# Reading the interface of a minibinder for an RCK domain

The binder covers a mixed surface of strands, loops and a short stretch of helix, where aliphatic and aromatic side chains lie among polar and charged groups. This surface belongs to a bacterial RCK N-terminal domain-containing protein.

Target sequence: METFLILGAGRFGSLALQRILARKKVPRLVVVDRDGHVLEKRRENSVETVEQDAIDFLLHYPGLGSEWIVPAIPVHVAFAWLCRQLARKGAVTQLAVPSILDQKVPNSLRAKTGALYASFATFRCPDDCDEPEESCTVTGEVREADLFDVVRNIEVEGYVTLVVRSHQLAPGVGGYQLSVLWRLLEEARSTEKDILVATACRCHGVIDALRWEPTR

Starting minibinder, 68 residues: MNEGKTREELIEILKEMFEEYGIDPDEFIEKIKQELTKTEMRKLIVIAKHMHSPDEIIFMLNEILGEN

This is the structural model for those sequences.
């Protein structure tokens, strides 16, 4: 049985819920939001609700690793979670993504926080794309590159690049398994370099950067 | 794609996109006018067009415009 952890119960968390429920096999659904009033509308049809901050929820969730995380809050979830995990045993500093990356990803747009957004302008992934291995379902053409692979291959001196691939779980709904975050943390702890953390699907993504100074 | 468009044309494209996604254009459009160049508006349109979640778009807008 698949378990989906929908982080956020606002308009877009509700859309994710509806679209995942429209799948043939009804999974276990857990919807997380800080606002109990928003959650009251979601309690029917085998939907569990949790009134809690979404990152706090993930930090303490006793999962098996196979659960799907569905980010539906205005936070770079993987980055925020990783920062919280690393901060348990050291100092964490958010860094601006190095400016050289503006040239290494397509259609880059830099945020004032130092995060870097990217997108392939020529990809038109439909909401219901089944993600065929070698081609786009809309055009039938072989896809030249997937953004998560482009980012994964970036080499910047002094940095390791860690990528969380977002999978299309339903039309307009992206997510990744909890075990991916566990591997992200393991990889982050295994380096003395600064860390680039990206979440990306085939066509768009976001990159953040951090420095971790572990305690002794 | 949008290379020959004026700032006003780009702003109208952004308003239309926000409305299509259910995002209140009044929340962001004035800051976009004040803070983004034409090139940045074109990139924003491209990135937002390929995002499938309005939450992702709103988060990106707050990150780019400095409102969190």
């Amino acid at each position: 049985m698949e378990t989906f952890l929908i982080l956020g119960a606002g308009r877009f968390g509700s859309l994710a819920l509806q679209r995942i429920l429209a799948r043939k096999k009804v999974p276990r659904l857990v919807v997380v939001d800080r606002d109990g009033h928003v959650l009251e509308k979601r309690r029917e049809n085998s939907v569990e609700t949790v009134e809690q901050d979404a990152i706090d929820f993930l930090l303490h969730y006793p999962g098996l690793g196979s659960e799907w995380i569905v980010p539906a809050i205005p936070v770079h979830v993987a980055f925020a979670w990783l920062c919280r995990q690393l901060a348990r045993k050291g100092a964490v500093t958010q860094l601006a993504v190095p400016s050289i990356l503006d040239q290494k990803v397509p259609n880059s747009l830099r945020a004032k926080t130092g995060a870097l957004y990217a997108s392939f302008a020529t990809f038109r992934c439909p909401d219901d794309c089944d993600e065929p291995e070698e081609s786009c379902t809309v055009t039938g053409e072989v896809r030249e590159a997937d953004l998560f692979d482009v980012v994964r291959n970036i080499e910047v001196e002094g940095y390791v690049t860690l990528v969380v691939r977002s999978h299309q779980l339903a039309p307009g709904v992206g997510g990744y398994q909890l075990s991916v975050l566990w591997r992200l943390l393991e990889e982050a702890r295994s380096t003395e370099k600064d860390i680039l953390v990206a979440t990306a699907c085939r066509c768009h993504g976001v990159i953040d950067a951090l420095r971790w100074e572990p305690t002794r | 794609m949008n290379e020959g468009k004026t700032r006003e044309e780009l702003i109208e494209i952004l308003k239309e996109m926000f409305e299509e996604y259910g995002i209140d254009p009044d929340e962001f459009i004035e800051k976009i006018k004040q803070e983004l160049t034409k090139t940045e508006m074109r990139k924003l349109i491209v990135i937002a067009k390929h995002m499938h979640s309005p939450d992702e778009i709103i988060f990106m807008l707050n990150e780019i415009l400095g409102e969190n």

All structures and binding effects here are computed estimates that only experiments could confirm. Each variant is made from, and compared with, the best design so far, called the template. Mutations always refer to the binder.

## Leu44Met

Does Leu44Met strengthen or weaken the complex with the target?

Prediction: It strengthens it. The starting design has no reliable placement on the target, whereas the variant docks with Met44, in helix 3, against target Leu109. The longer, flexible side chain may fit this hydrophobic spot better. Met44 is carried forward.

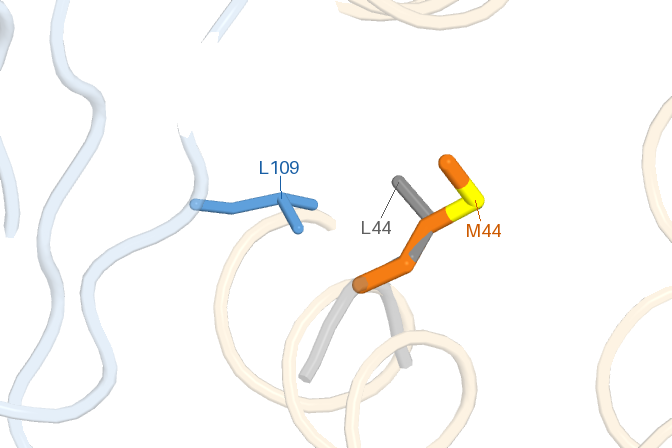
Leu44Met beside target Leu109, with the old side chain gray, the new one orange and target residues blue. Only one of the repeated predictions is pictured each time, with dashes for its possible hydrogen bonds; only those that persist from model to model count as bonds in the text.

## Asp55Ala, Glu56Ser and Leu65Ile

Should I expect Asp55Ala, Glu56Ser and Leu65Ile together to boost binding?

Prediction: No, expect no change. In helix 4, residue 55 shifts from target Pro74 to Ile73, residue 56 loses its hydrogen bond to target His204, and residue 65 only grazes target Lys112, which its backbone previously bonded. Binder His52 also leaves target Gly172. The contacts do not explain why these losses are tolerated. The template stays.

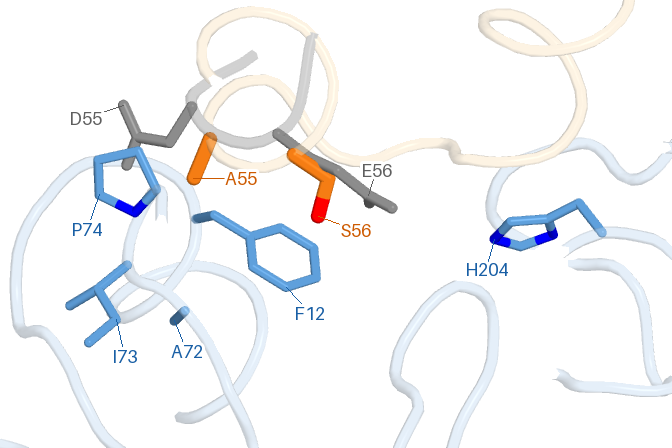
Asp55Ala and Glu56Ser near target Ile73, Pro74 and His204.

## Glu56Ala

Which binds more tightly, the Glu56Ala variant or the template?

Prediction: The template does, and it is kept. Alanine cannot make glutamate's hydrogen bond to target His204, and the docking becomes uncertain. Serine also lost that bond without apparent cost, so either a polar group helps here or serine's companion mutations compensated.

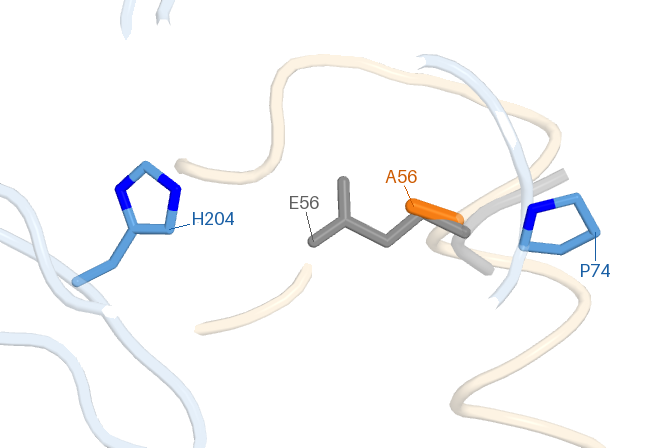
Glu56Ala with target Pro74 and His204.

## Ile64Val

Is the Ile64Val variant a stronger or weaker binder than the template?

Prediction: Stronger. Both side chains rest against target Leu109 and Ala111 from helix 4. Elsewhere, binder Gly22 gains a backbone hydrogen bond to target Arg11, and binder Pro54 meets target Phe12. The smaller valine may let the helix settle more comfortably. Val64 joins the template.

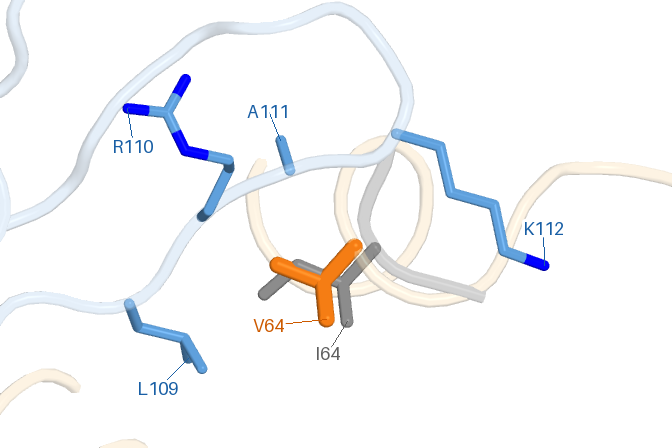
Ile64Val beside target Leu109 and Ala111.

## Asp55Tyr

Does Asp55Tyr strengthen or weaken the complex?

Prediction: It weakens it. Tyrosine keeps aspartate's contacts with target Ile73 and Pro74 and adds Ala72, but binder Gly22 loses its bond to target Arg11. The bulky ring may nudge the binder out of position. Asp55 stays.

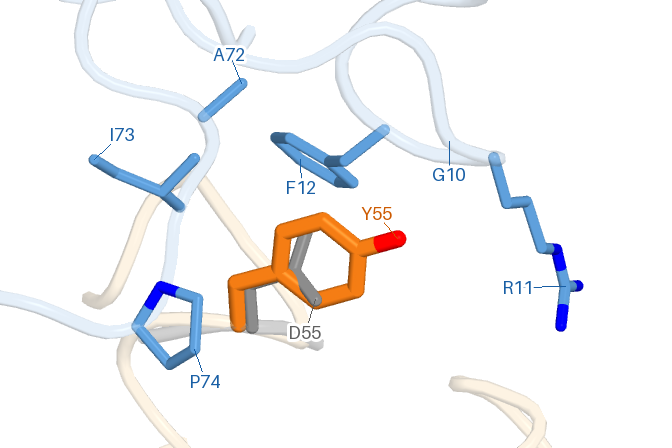
Asp55Tyr with target Arg11, Ala72, Ile73 and Pro74.

## Ser53Asn

Should I expect Ser53Asn to boost binding?

Prediction: Yes, a boost is likely. In the loop before helix 4, asparagine touches target Phe12, as serine did. The contacts leave the gain unexplained. The bond between binder Gly22 and target Arg11 disappears here too, suggesting that it is dispensable. Asn53 is adopted.

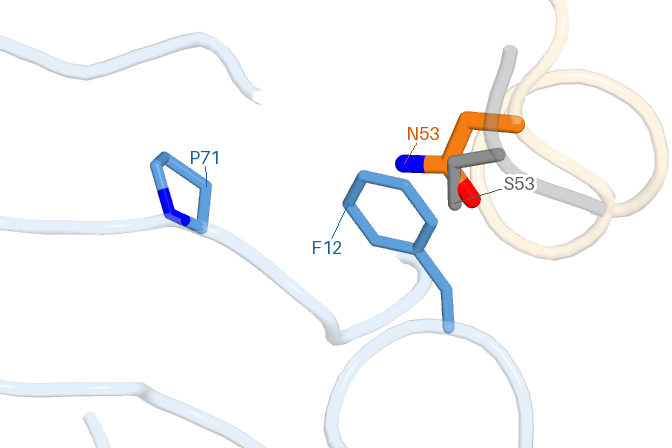
Ser53Asn near target Phe12 and Pro71.

## Glu40Met, His50Ser and His52Lys

Compare the variant carrying Glu40Met, His50Ser and His52Lys with the template: which binds more tightly?

Prediction: The variant. In helix 3, Met40 offers target Leu109 a nonpolar neighbor in place of a charged one. Ser50 preserves hydrogen bonds to target Ser119 and, through the backbone, His204, while giving up histidine's contacts with Phe120, Ala121 and Cys203. Loop residue 52 trades packing against target Cys125 for a salt bridge with Asp127. All three mutations are kept, though none can be credited alone.

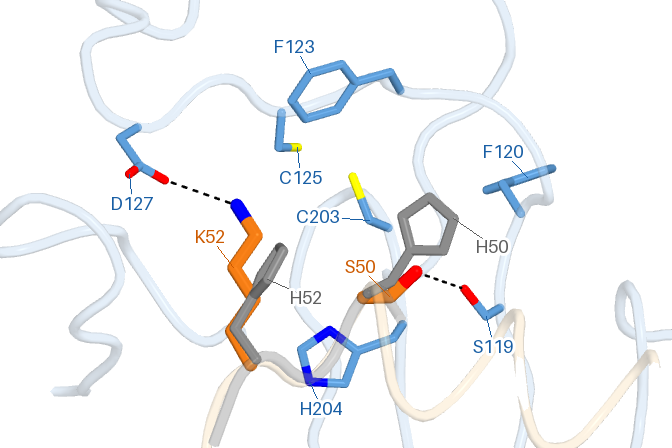
His50Ser and His52Lys with target Ser119, Cys125, Asp127 and His204.

## Leu65Glu

Is the Leu65Glu variant a stronger or weaker binder than the template?

Prediction: Far weaker. Leu65 makes a backbone hydrogen bond to target Lys112, while the variant finds no convincing bound arrangement. Glutamate has the same backbone, and isoleucine was tolerated alongside other mutations, so a nonpolar side chain may support this end of helix 4. Leu65 stays.

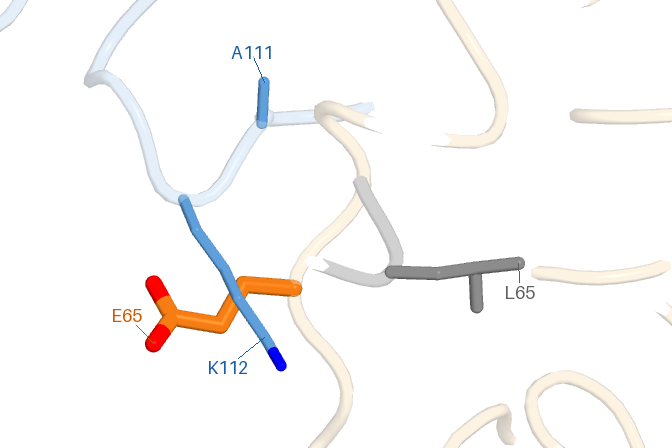
Leu65Glu laid onto the template's pose near target Ala111 and Lys112.

## Met51Phe

Does Met51Phe strengthen or weaken the complex?

Prediction: It weakens it greatly. At the end of helix 3, either residue lies against target Tyr117 and His204, and binder Lys52 even gains contact with target Gly172. The contacts reveal no cause, but a rigid ring may fit poorly where methionine can bend. Met51 remains.

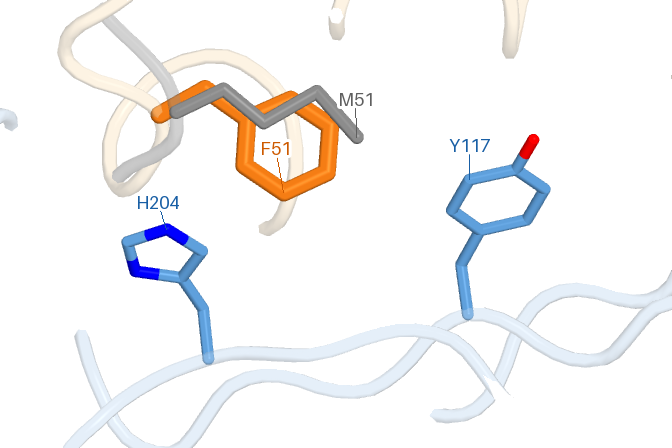
Met51Phe beside target Tyr117 and His204.

## Val64Glu

Should I expect Val64Glu to boost binding?

Prediction: No, expect a steep decline. Valine sits against target Leu109 and Ala111, whereas the variant cannot be placed with confidence. Burying a carboxylate on this nonpolar patch is probably costly. The template keeps Val64.

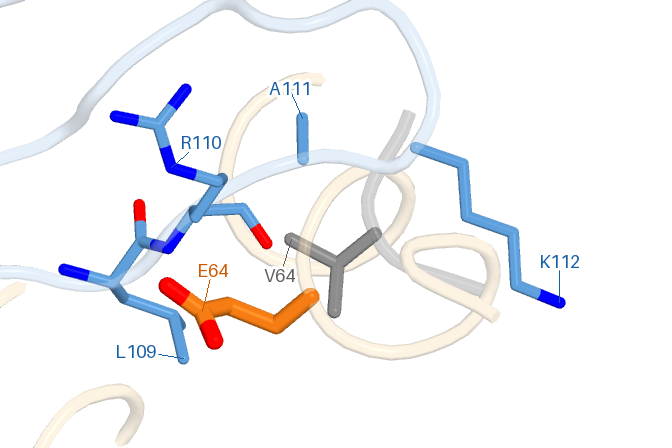
Val64Glu overlaid on the template's pose beside target Leu109 and Ala111.

## Glu35Asp, Met51Ala and Lys52Asn

Which binds more tightly, the template or the variant with Glu35Asp, Met51Ala and Lys52Asn?

Prediction: The template, by a wide margin. Its Glu35, in helix 2, and Lys52 form salt bridges with target Lys112 and Asp127, respectively, while its Met51 meets target Tyr117 and His204. The variant has no dependable docking and is dropped. Shorter side chains and a lost charge could all contribute, but their effects cannot be separated.

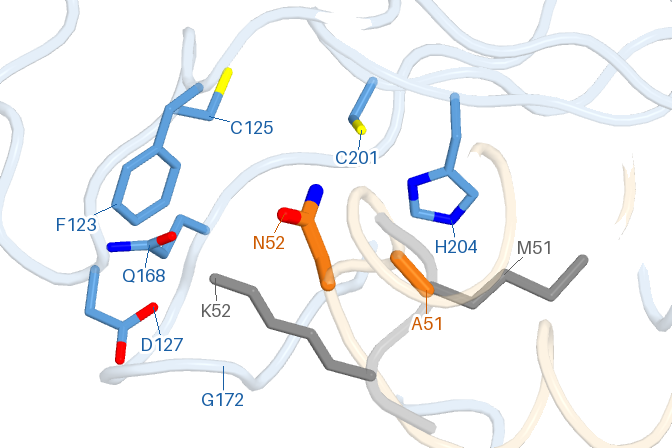
Met51Ala and Lys52Asn laid onto the template's pose near target Asp127 and His204.

## Glu63Lys

Is the Glu63Lys variant a stronger or weaker binder than the template?

Prediction: Much weaker. In helix 4, lysine keeps the backbone bond to target Lys112 and replaces a like-charge encounter with target Asp208 by a salt bridge. However, it loses glutamate's hydrogen bonds to target Thr113 and Tyr117 and its packing against that tyrosine. Binder Asn53 also releases target Pro71, and binder Asp55 leaves target Ile73 and Pro74. These losses apparently outweigh the charge pairing, and Glu63 stays.

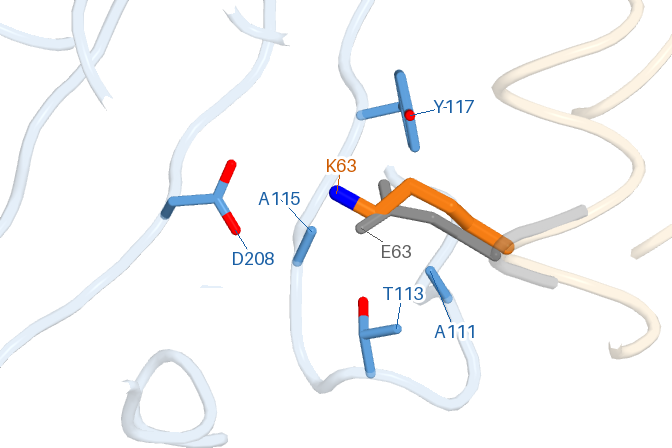
Glu63Lys with target Thr113, Tyr117 and Asp208.

## Phe59Met

Does Phe59Met strengthen or weaken the complex?

Prediction: It strengthens it. From helix 4, methionine retains contact with target Pro74, Val75 and His76 and also reaches Tyr117. Binder Ile47 and Ile58 now meet target Ala118 and Pro74, respectively. Binder Asn53 loses its hydrogen bond to target Pro71, while binder Glu63 loses its bond to target Thr113 but escapes the like charge of Asp208. A flexible chain may allow closer seating. Met59 is carried forward.

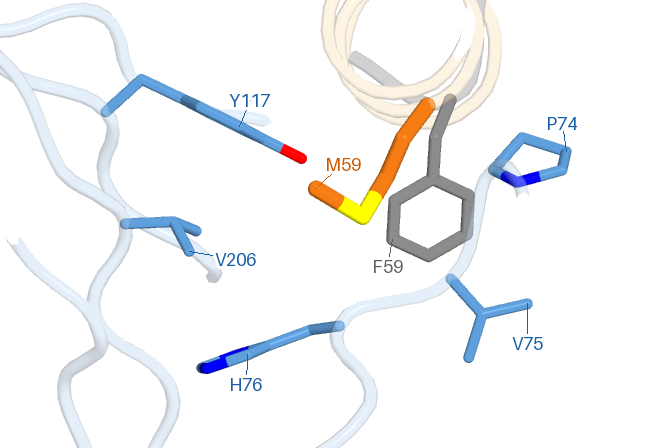
Phe59Met among target Pro74, Val75, His76 and Tyr117.

## Asn53Ile

Should I expect Asn53Ile to boost binding?

Prediction: No, expect a large decline. Asparagine touches target Phe12, but isoleucine leaves the binder's placement unresolved. Serine and asparagine both commonly cap the start of a helix, a role that isoleucine would probably fill poorly. Asn53 remains.

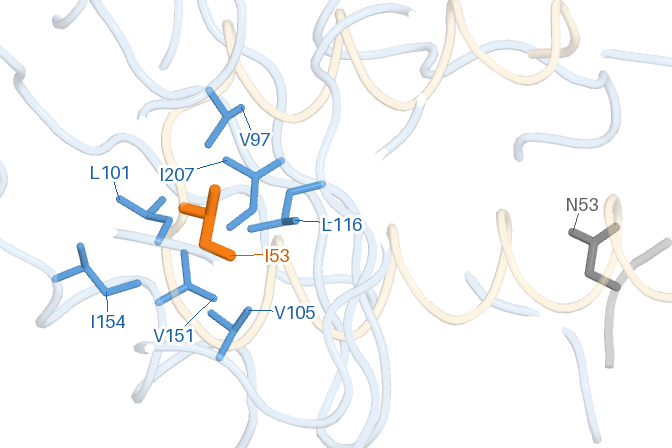
Asn53Ile overlaid on the template's pose, with target Val97, Leu101, Leu116 and Ile207 drawn.

## Met40Gln

Compare the Met40Gln variant with the template: which binds more tightly?

Prediction: Neither; they look equivalent. Glutamine, similar in length to methionine, still lies against target Leu109, although binder Ile47 loses touch with target Ala118. This position seems to tolerate polarity. The template keeps Met40.

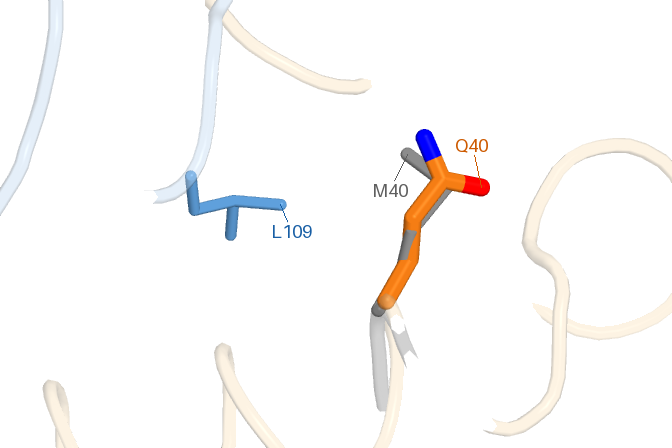
Met40Gln beside target Leu109.

## What this target wants from a binder

The best design combines Glu40Met, Leu44Met, His50Ser, His52Lys, Ser53Asn, Phe59Met and Ile64Val. It has a confidently modelled interface and is predicted to bind far better than the start.

Final sequence: MNEGKTREELIEILKEMFEEYGIDPDEFIEKIKQELTKTMMRKMIVIAKSMKNPDEIIMMLNEVLGEN

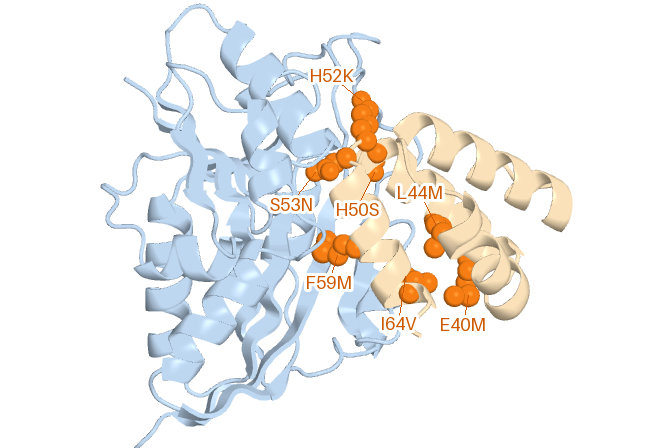
The final complex, with the target pale blue, the binder pale orange and side chains that differ from the start as orange spheres.

Binder helices 3 and 4 carry most of the interface. The predictions favor flexible, nonpolar methionines: Met44 against target Leu109, Met51 against target Tyr117 and His204, and Met59 between target Pro74 and Tyr117. Compact Val64 suits target Leu109 and Ala111, while binder position 40 accepts methionine or glutamine.

Around this core, the favored design keeps polar partners: binder Glu35 for target Lys112, binder Ser50 for target Ser119, binder Glu56 for target His204 and binder Glu63 for target Tyr117. Asparagine is preferred at binder position 53, beside target Phe12.

In the binder, the predictions argue against added aromatic bulk at 51 or 55, glutamate at 64 or 65, isoleucine at 53, alanine at 56 and charge reversal at 63.